Tuning a minibinder against a Chitinophaga response regulator

The target was a DNA-binding NarL/FixJ family response regulator from Chitinophaga: MQIKLAIADGHPMILNGIKAMLAPEQHIQIRHTCTSAPALFEALYTDGADVLLLDIRLDAANSVTVCKQIKKLYPALQIIVLSDISETYHIRQLIRAGVSGFLLKSADQEALTAAINTVFAGRQYFDQQLQQLALQEMVMGKKRAHNDGLLTKREEEILTLIADEFSNQEIADRLFISLRTVETHRLKIVQKLAVRNTAGLVKEAMRRGLAE

The starting design was a 94-residue minibinder: SNIPDKIAEFLDELGITGKDLLDMFLIADPKIIIKVLIKEYEKEYGIDVEDYDIDEAIEFLFEEAAERLRRDYKDDPEELEEFLKELEEQRKNR

Predicted complex (target, then binder):
């Protein structure tokens, strides 16, 4: 039983490296090596494949579009995207487009073979470092949107209580959080509102309708 | 309070939706998701989270995703059913 493999990467050196790494693997047959999306689509039309190794930057454009087109035309073709560490922000879109795996271009022979075998068997293969980076990027994106001067619900509650002249300890007790957590929230509120002191916090709370 | 309450509060503060959590489960192993969320919580609030049961935290996160999906898609039952099915498939595969 042989796995029919297609490889698409705009760099001949990457294609040759993958060929060399997989040469000992008798169960994997490289059917196509392509350096562009048009060449890839022509190759797949001519002769099918079971697994595709696809460079995330094949045509310097959006690989999400290429993946969507491939899955529409060849729904059984399993796609592994090859990426470097700096290109993680597209991972969610690629998974939704039907990608079965992600692998770093720095992967060794064992990882490459394992990824191919895994997706051929109908399972997903996602490199753990890429998983961590993609998750961190999702969280950091939410933090950046959050920090555009908008107070969280918790921060508004704390600001309201500050304006009502509750002490930090009273706020902690009332909200069921630690004193240290209150102090941390207070510093973020000060930073977000660009005020200097408690009087500034009270003024801003009144401006926002949180206090009288 | 305990780790589940802290995670839920953090998710609310960042505006993380049930669909965002479903996407996280599609991208990553649940253990990795919990570790990233706790690390970012510790960084944000300047505290060290003490010992927690990782399996309990994972189960909580699945339930939280389901609850947020039900809330966010209550007016679209076909789409809600699809998302809950996807979530349950991820839960079984962990």
């Amino acid at each position: 039983m042989q796995i029919k493999l297609a490889i698409a990467d705009g760099h001949p050196m990457i294609l040759n490296g993958i060929k060399a790494m997989l040469a000992p693997e008798q169960h994997i047959q490289i059917r196509h090596t392509c350096t562009s999306a048009p060449a890839l689509f022509e190759a797949l039309y001519t002769d099918g494949a079971d697994v595709l190794l696809l460079d995330i930057r094949l045509d310097a454009a959006n690989s999400v579009t290429v993946c969507k087109q491939i899955k529409k035309l060849y729904p059984a073709l399993q796609i592994i995207v090859l990426s470097d560490i700096s290109e993680t922000y597209h991972i969610r879109q690629l998974i939704r487009a039907g990608v079965s795996g992600f692998l770093l271009k720095s992967a060794d022979q064992e990882a490459l073979t394992a990824a191919i075998n895994t997706v051929f068997a109908g399972r997903q293969y996602f490199d753990q470092q890429l998983q961590q980076l993609a998750l961190q990027e999702m969280v950091m994106g939410k933090k950046r949107a959050h920090n555009d001067g908008l107070l969280t619900k918790r921060e508004e509650e704390i600001l309201t209580l500050i304006a009502d002249e509750f002490s930090n300890q009273e706020i902690a007790d009332r909200l069921f959080i630690s004193l240290r957590t209150v102090e941390t929230h207070r510093l973020k509120i000060v930073q977000k509102l660009a005020v200097r002191n408690t009087a500034g916090l009270v003024k801003e709370a009144m401006r926002r309708g949180l206090a009288e | 309070s305990n780790i589940p309450d802290k995670i839920a509060e953090f998710l609310d503060e960042l505006g993380i939706t049930g669909k965002d959590l479903l996407d996280m489960f599609l991208i990553a192993d649940p253990k990795i998701i919990i570790k990233v969320l706790i690390k970012e919580y510790e960084k944000e609030y300047g505290i060290d989270v003490e010992d927690y049961d990782i399996d309990e935290a994972i189960e909580f996160l699945f339930e939280e995703a389901a609850e947020r999906l039900r809330r966010d898609y209550k007016d679209d039952p076909e789409e809600l059913e699809e998302f809950l099915k996807e979530l349950e498939e991820q839960r079984k595969n962990r």

The target's site was mostly helical, with hydrophobic I91, I95, L135, M138 and V139 alongside positively charged R92, R96, K142 and K143. All structures and effects on binding here came from computer predictions, not measurements. Below, edited residues are the binder's, and the partners they touch are the target's.

The first design made A28G in a binder loop, where alanine rested against Q131 and L135. The edit was predicted to strengthen binding and became the running best. Glycine only grazed those residues, but the binder's neighboring I27 now reached L135. Removing the methyl group may have let the loop settle closer.

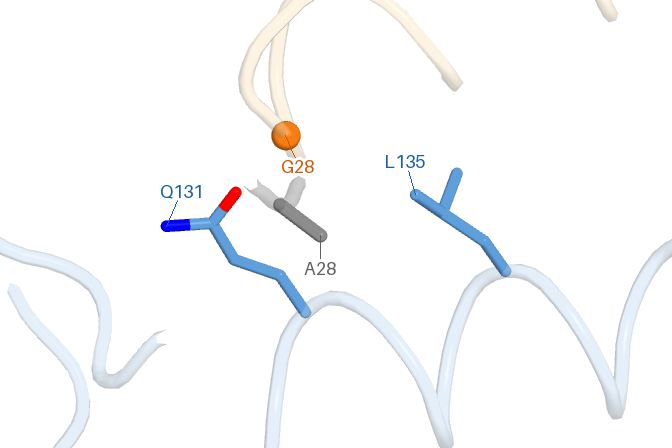
A28G beside Q131 and L135, with the old side chain gray, the new one orange and the target's residues blue. Dashes in these pictures mark polar contacts in a single prediction; the text follows the consensus of the predictions, so the two can differ.

Next came I33V/E79K/F83Y. I33, in the third helix, leaned on L135, while the fifth helix's E79 and F83 had no stable partners. Predicted binding improved, and all three edits were kept. V33 still met L135, Y83 brushed R96, and K79 stayed unpaired. The binder's F10 and E40 gained contacts with K143, though its E44 lost K188. No single edit could be credited.

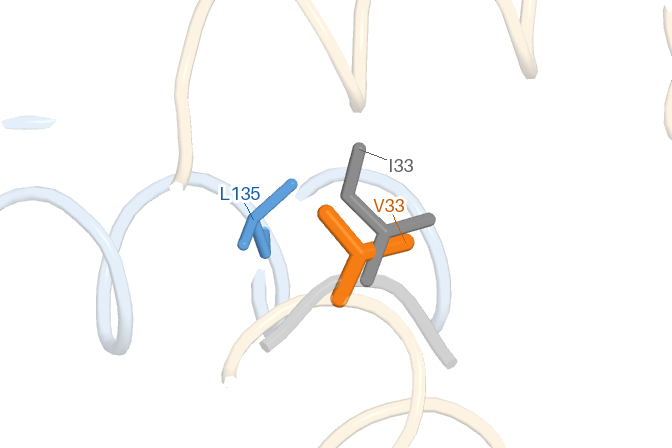
I33V shown with the target's L135.

In E9G/K19G/E86D, the first helix's E9 had no regular partner, the second helix's K19 sat near the like charges of R92 and R96, and E86 formed a salt bridge with R96. The set was predicted to weaken binding. G9 skimmed T181 and H185, while G19 and D86 held nothing. The lost bridge, or glycines loosening the helices, may have outweighed any relief from repulsion.

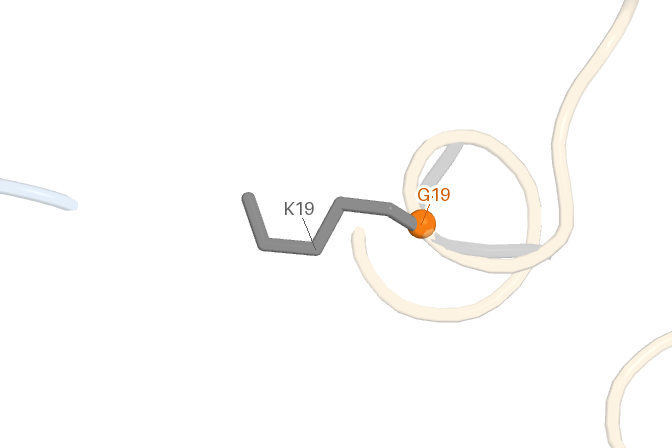
K19G, with the old binder overlaid on the new pose and no target residue near enough to draw.

I16F/L26M/I34V changed a loop residue touching K142, a second-helix residue touching I95, and one with no consistent partner. This combination was predicted to stabilize the complex and became the running best. F16 added V139 to its contact with K142, M26 spanned I95 and R96, and V34 stayed unengaged. A broad ring and a long, flexible side chain plausibly covered more nonpolar surface, including the carbon stems of lysine and arginine.

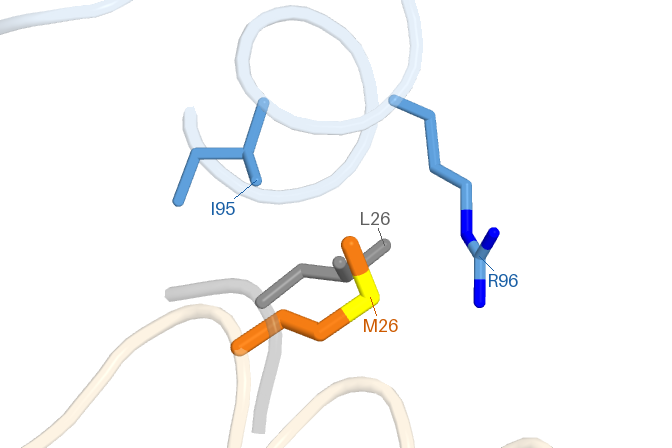
L26M with the target's I95 and R96.

E9L/D29Q/V36S replaced the unpaired E9, the loop's D29, which hydrogen-bonded to the backbone at Q131, and the third helix's V36, which lay against Q132, L135 and Q136. Predicted binding was reduced. L9 found no partner and Q29 kept the hydrogen bond, but S36 retained only L135. Small, polar serine probably filled valine's place poorly.

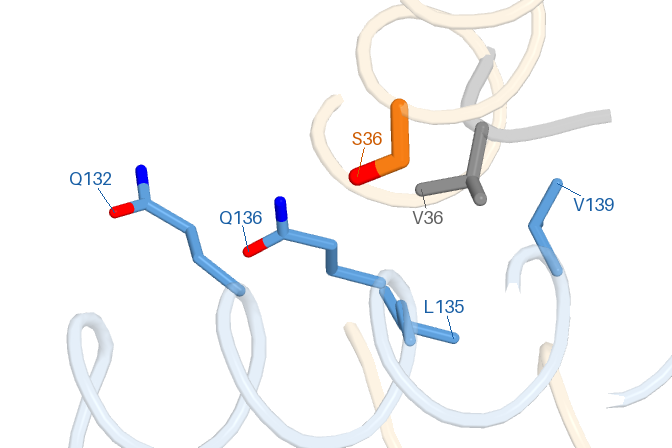
V36S among the target's Q132, L135, Q136 and V139.

D20V/V36Q/E40M altered V36 again, along with two acids. D20 bridged R92 and K142, and E40 touched V139 while pairing with K143. The edits were predicted to diminish binding sharply. V20 made only glancing contacts, Q36 kept just L135, and M40 touched V139 and K143 without a charge to offer. The binder's F10 and L14 also lost K143. Stripping acids from such a basic surface was a likely cost.

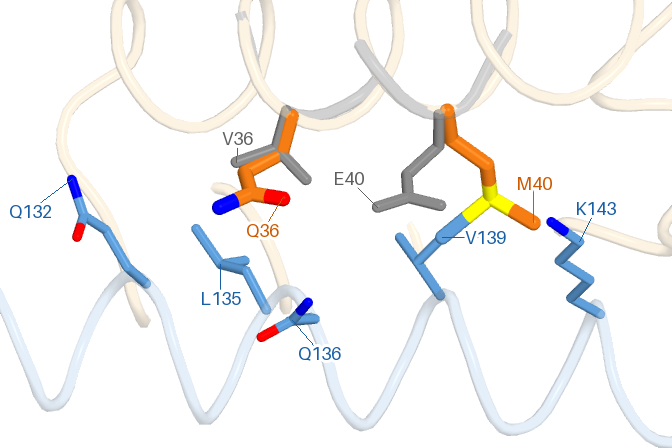
V36Q/E40M near Q132, L135, Q136, V139 and K143, with the old binder overlaid on the new pose.

With E9Q/E13R/D20A, the residues replaced were the unpaired E9, the first helix's E13, which made a backbone hydrogen bond with H146, and the bridging D20. Binding was predicted to weaken. Q9 stayed free and R13 engaged H146 more extensively, but A20 had no salt bridges. Their loss, and the added positive charge, may have mattered more.

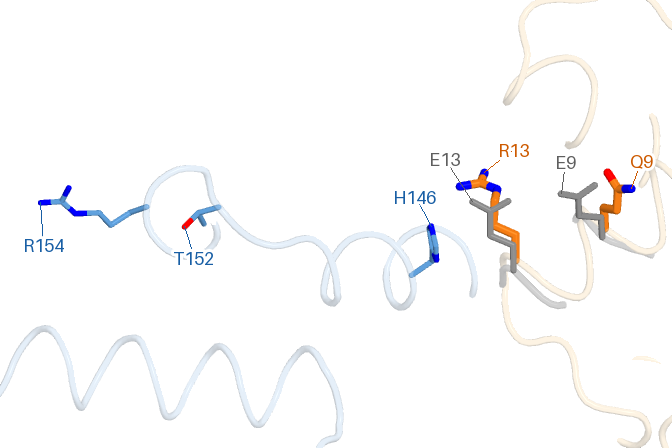
E13R/E9Q with the target's H146, T152 and R154.

I27L changed a second-helix residue nestled among I91, R92, I95 and L135. This edit alone was predicted to destabilize the complex. Leucine picked up A134 but let go of R92, and the binder's I32 lost Q132. Because the two side chains are isomers, the result suggested that shape mattered here as well as hydrophobicity.

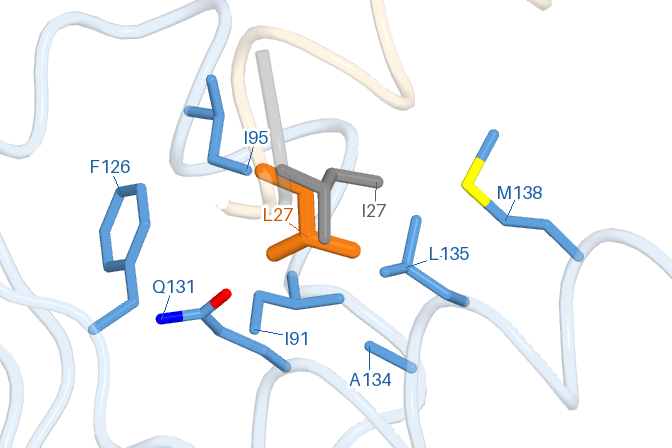
I27L amid the target's I91, I95, F126, Q131, A134, L135 and M138.

F16D put an acid in place of the ring lying across V139 and K142. Predicted binding fell steeply. D16 formed a salt bridge with K142 but lost V139, and the binder's L14, G15 and I27 gave up contacts with H146, K142 and I91, respectively. An exposed charge pair apparently could not replace the ring's packing.

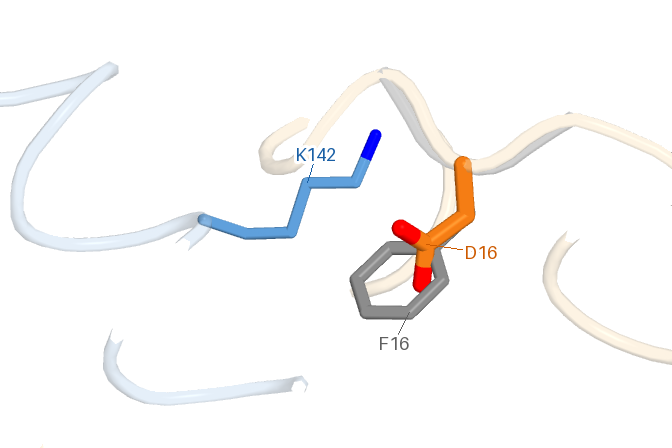
F16D beside K142, with the old binder overlaid on the new pose.

E9T/D20Q/G28P involved the unpaired E9, D20 with its bridges to R92 and K142, and the glycine skirting Q131 and L135. It was predicted to weaken binding greatly. T9 found nothing, Q20 touched M138 and hydrogen-bonded to K142, and P28 pressed against F126 and Q131. The binder's D23 also lost R92. Lost charge pairing and a stiffer loop were both plausible causes.

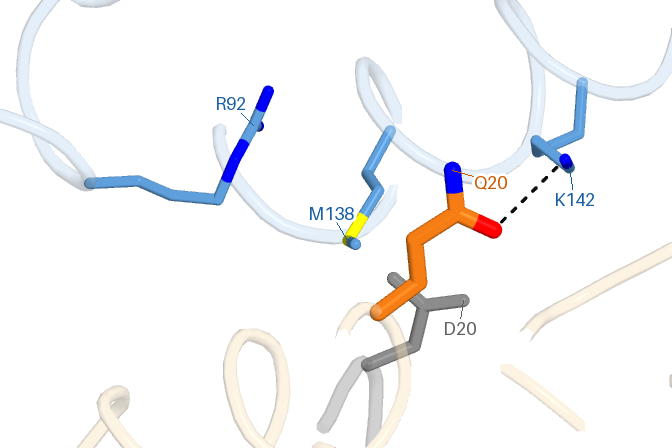
D20Q with the target's R92, M138 and K142.

E9L/D23E/E44D paired another edit at the free E9 with changes in the length of two acids. D23 lay against R92 and bridged both R92 and R96, while E44 lay against and bridged K143. Predicted binding declined. L9 stayed free and the salt bridges survived, but both acids lost that close packing, with E23 touching M138 instead. Preserving charge may not have preserved fit.

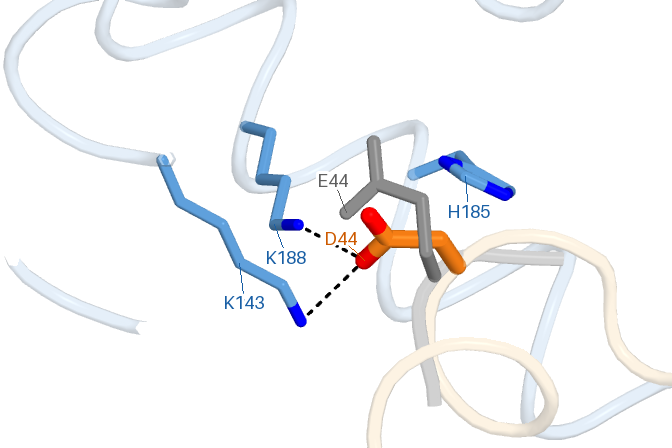
E44D near K143, H185 and K188, with the old binder overlaid on the new pose.

D20E/M26A/G28A lengthened the acid bridging R92 and K142, trimmed the methionine spanning I95 and R96, and restored alanine near Q131 and L135. The trio was predicted to destabilize the complex substantially. E20 held only K142, A26 scarcely reached the target, and A28 again met Q131 and L135. Alanine had already fared worse than glycine at 28, and the other losses probably added to that.

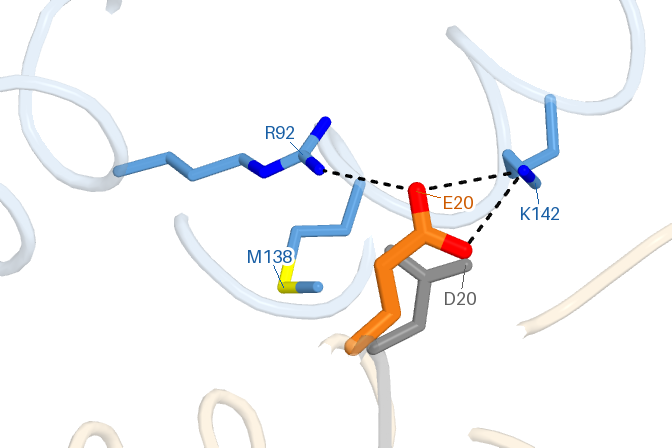
D20E near R92, M138 and K142, with the old binder overlaid on the new pose.

D20E/V33I/Y83V took the same edit at D20 and also changed V33, which touched L135, and Y83, which brushed R96. It was predicted to diminish binding. I33 kept L135, V83 made no lasting contact, and E20 again paired with K142 alone. Aspartate's shorter reach seemed better suited to holding both partners, though that edit was never tested alone.

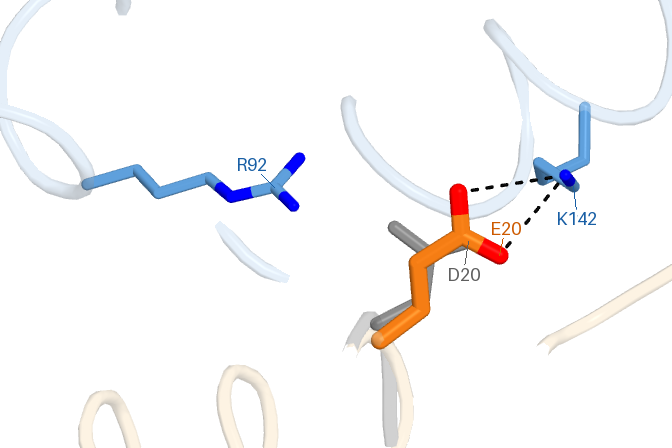
D20E with the target's R92 and K142.

D23S replaced the second-helix acid that paired with R92 and R96. Predicted binding dropped. Serine made only faint contacts, while the binder's D20 lost its bridge to R92 and its M26 lost R96. D23 probably helped position both arginines for its neighbors.

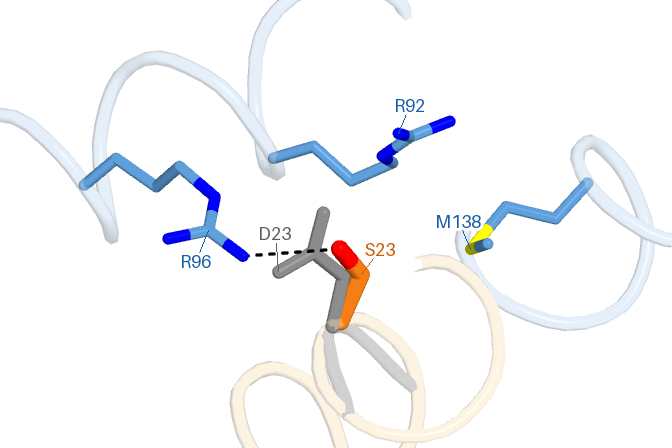
D23S near R92, R96 and M138, with the old binder overlaid on the new pose.

F16L/I27A/E40K changed the ring on V139 and K142, the isoleucine among I91, R92, I95 and L135, and the acid paired with K143. A large reduction in binding was predicted. L16 lost V139, A27 only grazed its surroundings, and K40 put a positive charge beside K143. Thinner packing and repulsion could each have contributed.

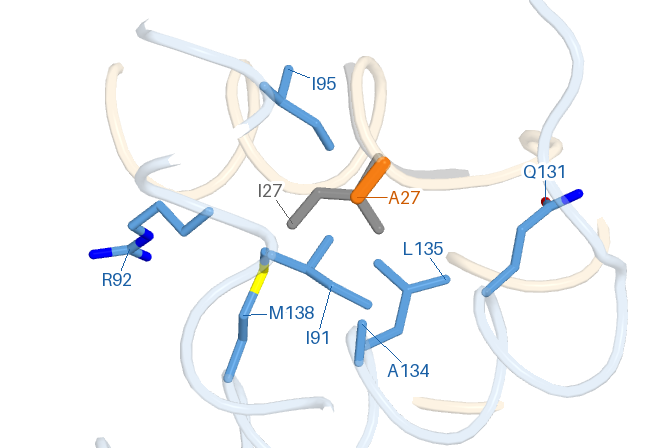
I27A amid the target's I91, R92, I95, Q131, A134, L135 and M138.

E13Y replaced the glutamate that made a backbone hydrogen bond with H146. Predicted binding was essentially unchanged, and the running best stood. Tyrosine kept that bond and added hydrogen bonding and packing with H146, while the binder's F10 lost K143. The extra contact brought no evident net benefit.

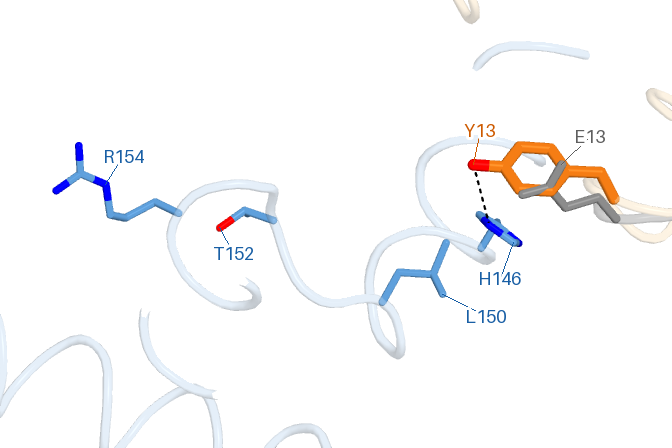
E13Y with the target's H146, L150, T152 and R154.

E13L/L22Y/D29E changed the residues hydrogen-bonded to H146 and Q131, plus L22, which lightly touched R96. The set was predicted to weaken binding. L13 spread over H146, T184 and H185, E29 engaged Q131 more fully, and Y22 had no steady partner. However, the binder's D20 lost R92 and its M26 lost I95 and R96, so gains at the edges may have come at the second helix's expense.

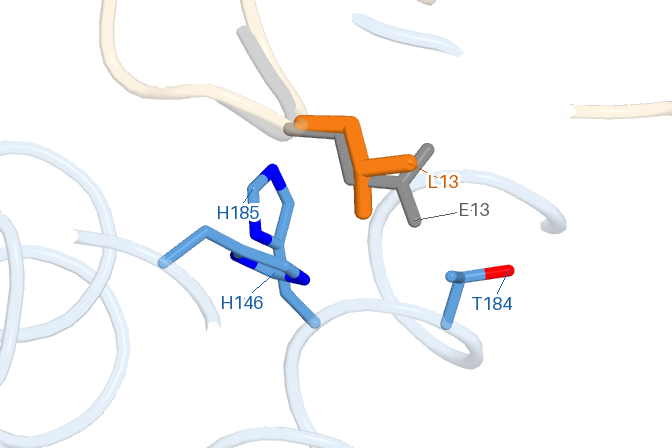
E13L near H146, T184 and H185, with the old binder overlaid on the new pose.

The overall best was the fourth design, carrying I16F/L26M/A28G/I33V/I34V/E79K/F83Y. Its interface was confidently modelled, and its predicted binding was far better than the starting design's.

Its sequence was: SNIPDKIAEFLDELGFTGKDLLDMFMIGDPKIVVKVLIKEYEKEYGIDVEDYDIDEAIEFLFEEAAERLRRDYKDDPEKLEEYLKELEEQRKNR

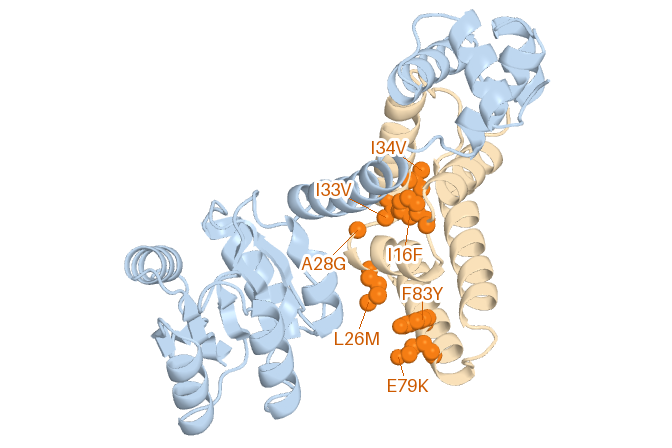
The final complex, with the target pale blue, the binder pale orange and side chains that differ from the start as orange spheres.

For this target, the predictions favor closely fitted hydrophobic side chains bordered by acids. On the binder, single edits support isoleucine at 27 against the target's I91, I95 and L135, phenylalanine over aspartate at 16 against V139 and K142, glycine at 28, and aspartate at 23 between R92 and R96. Combined edits, less decisively, favor the binder's M26 and V36 for packing, D20 for R92 and K142, E40 and E44 for K143, and E86 for R96. The predictions argue against shrinking the hydrophobic anchors, trading their packing for a salt bridge, or neutralizing or reversing those acids. Even swaps as mild as isoleucine to leucine call for caution.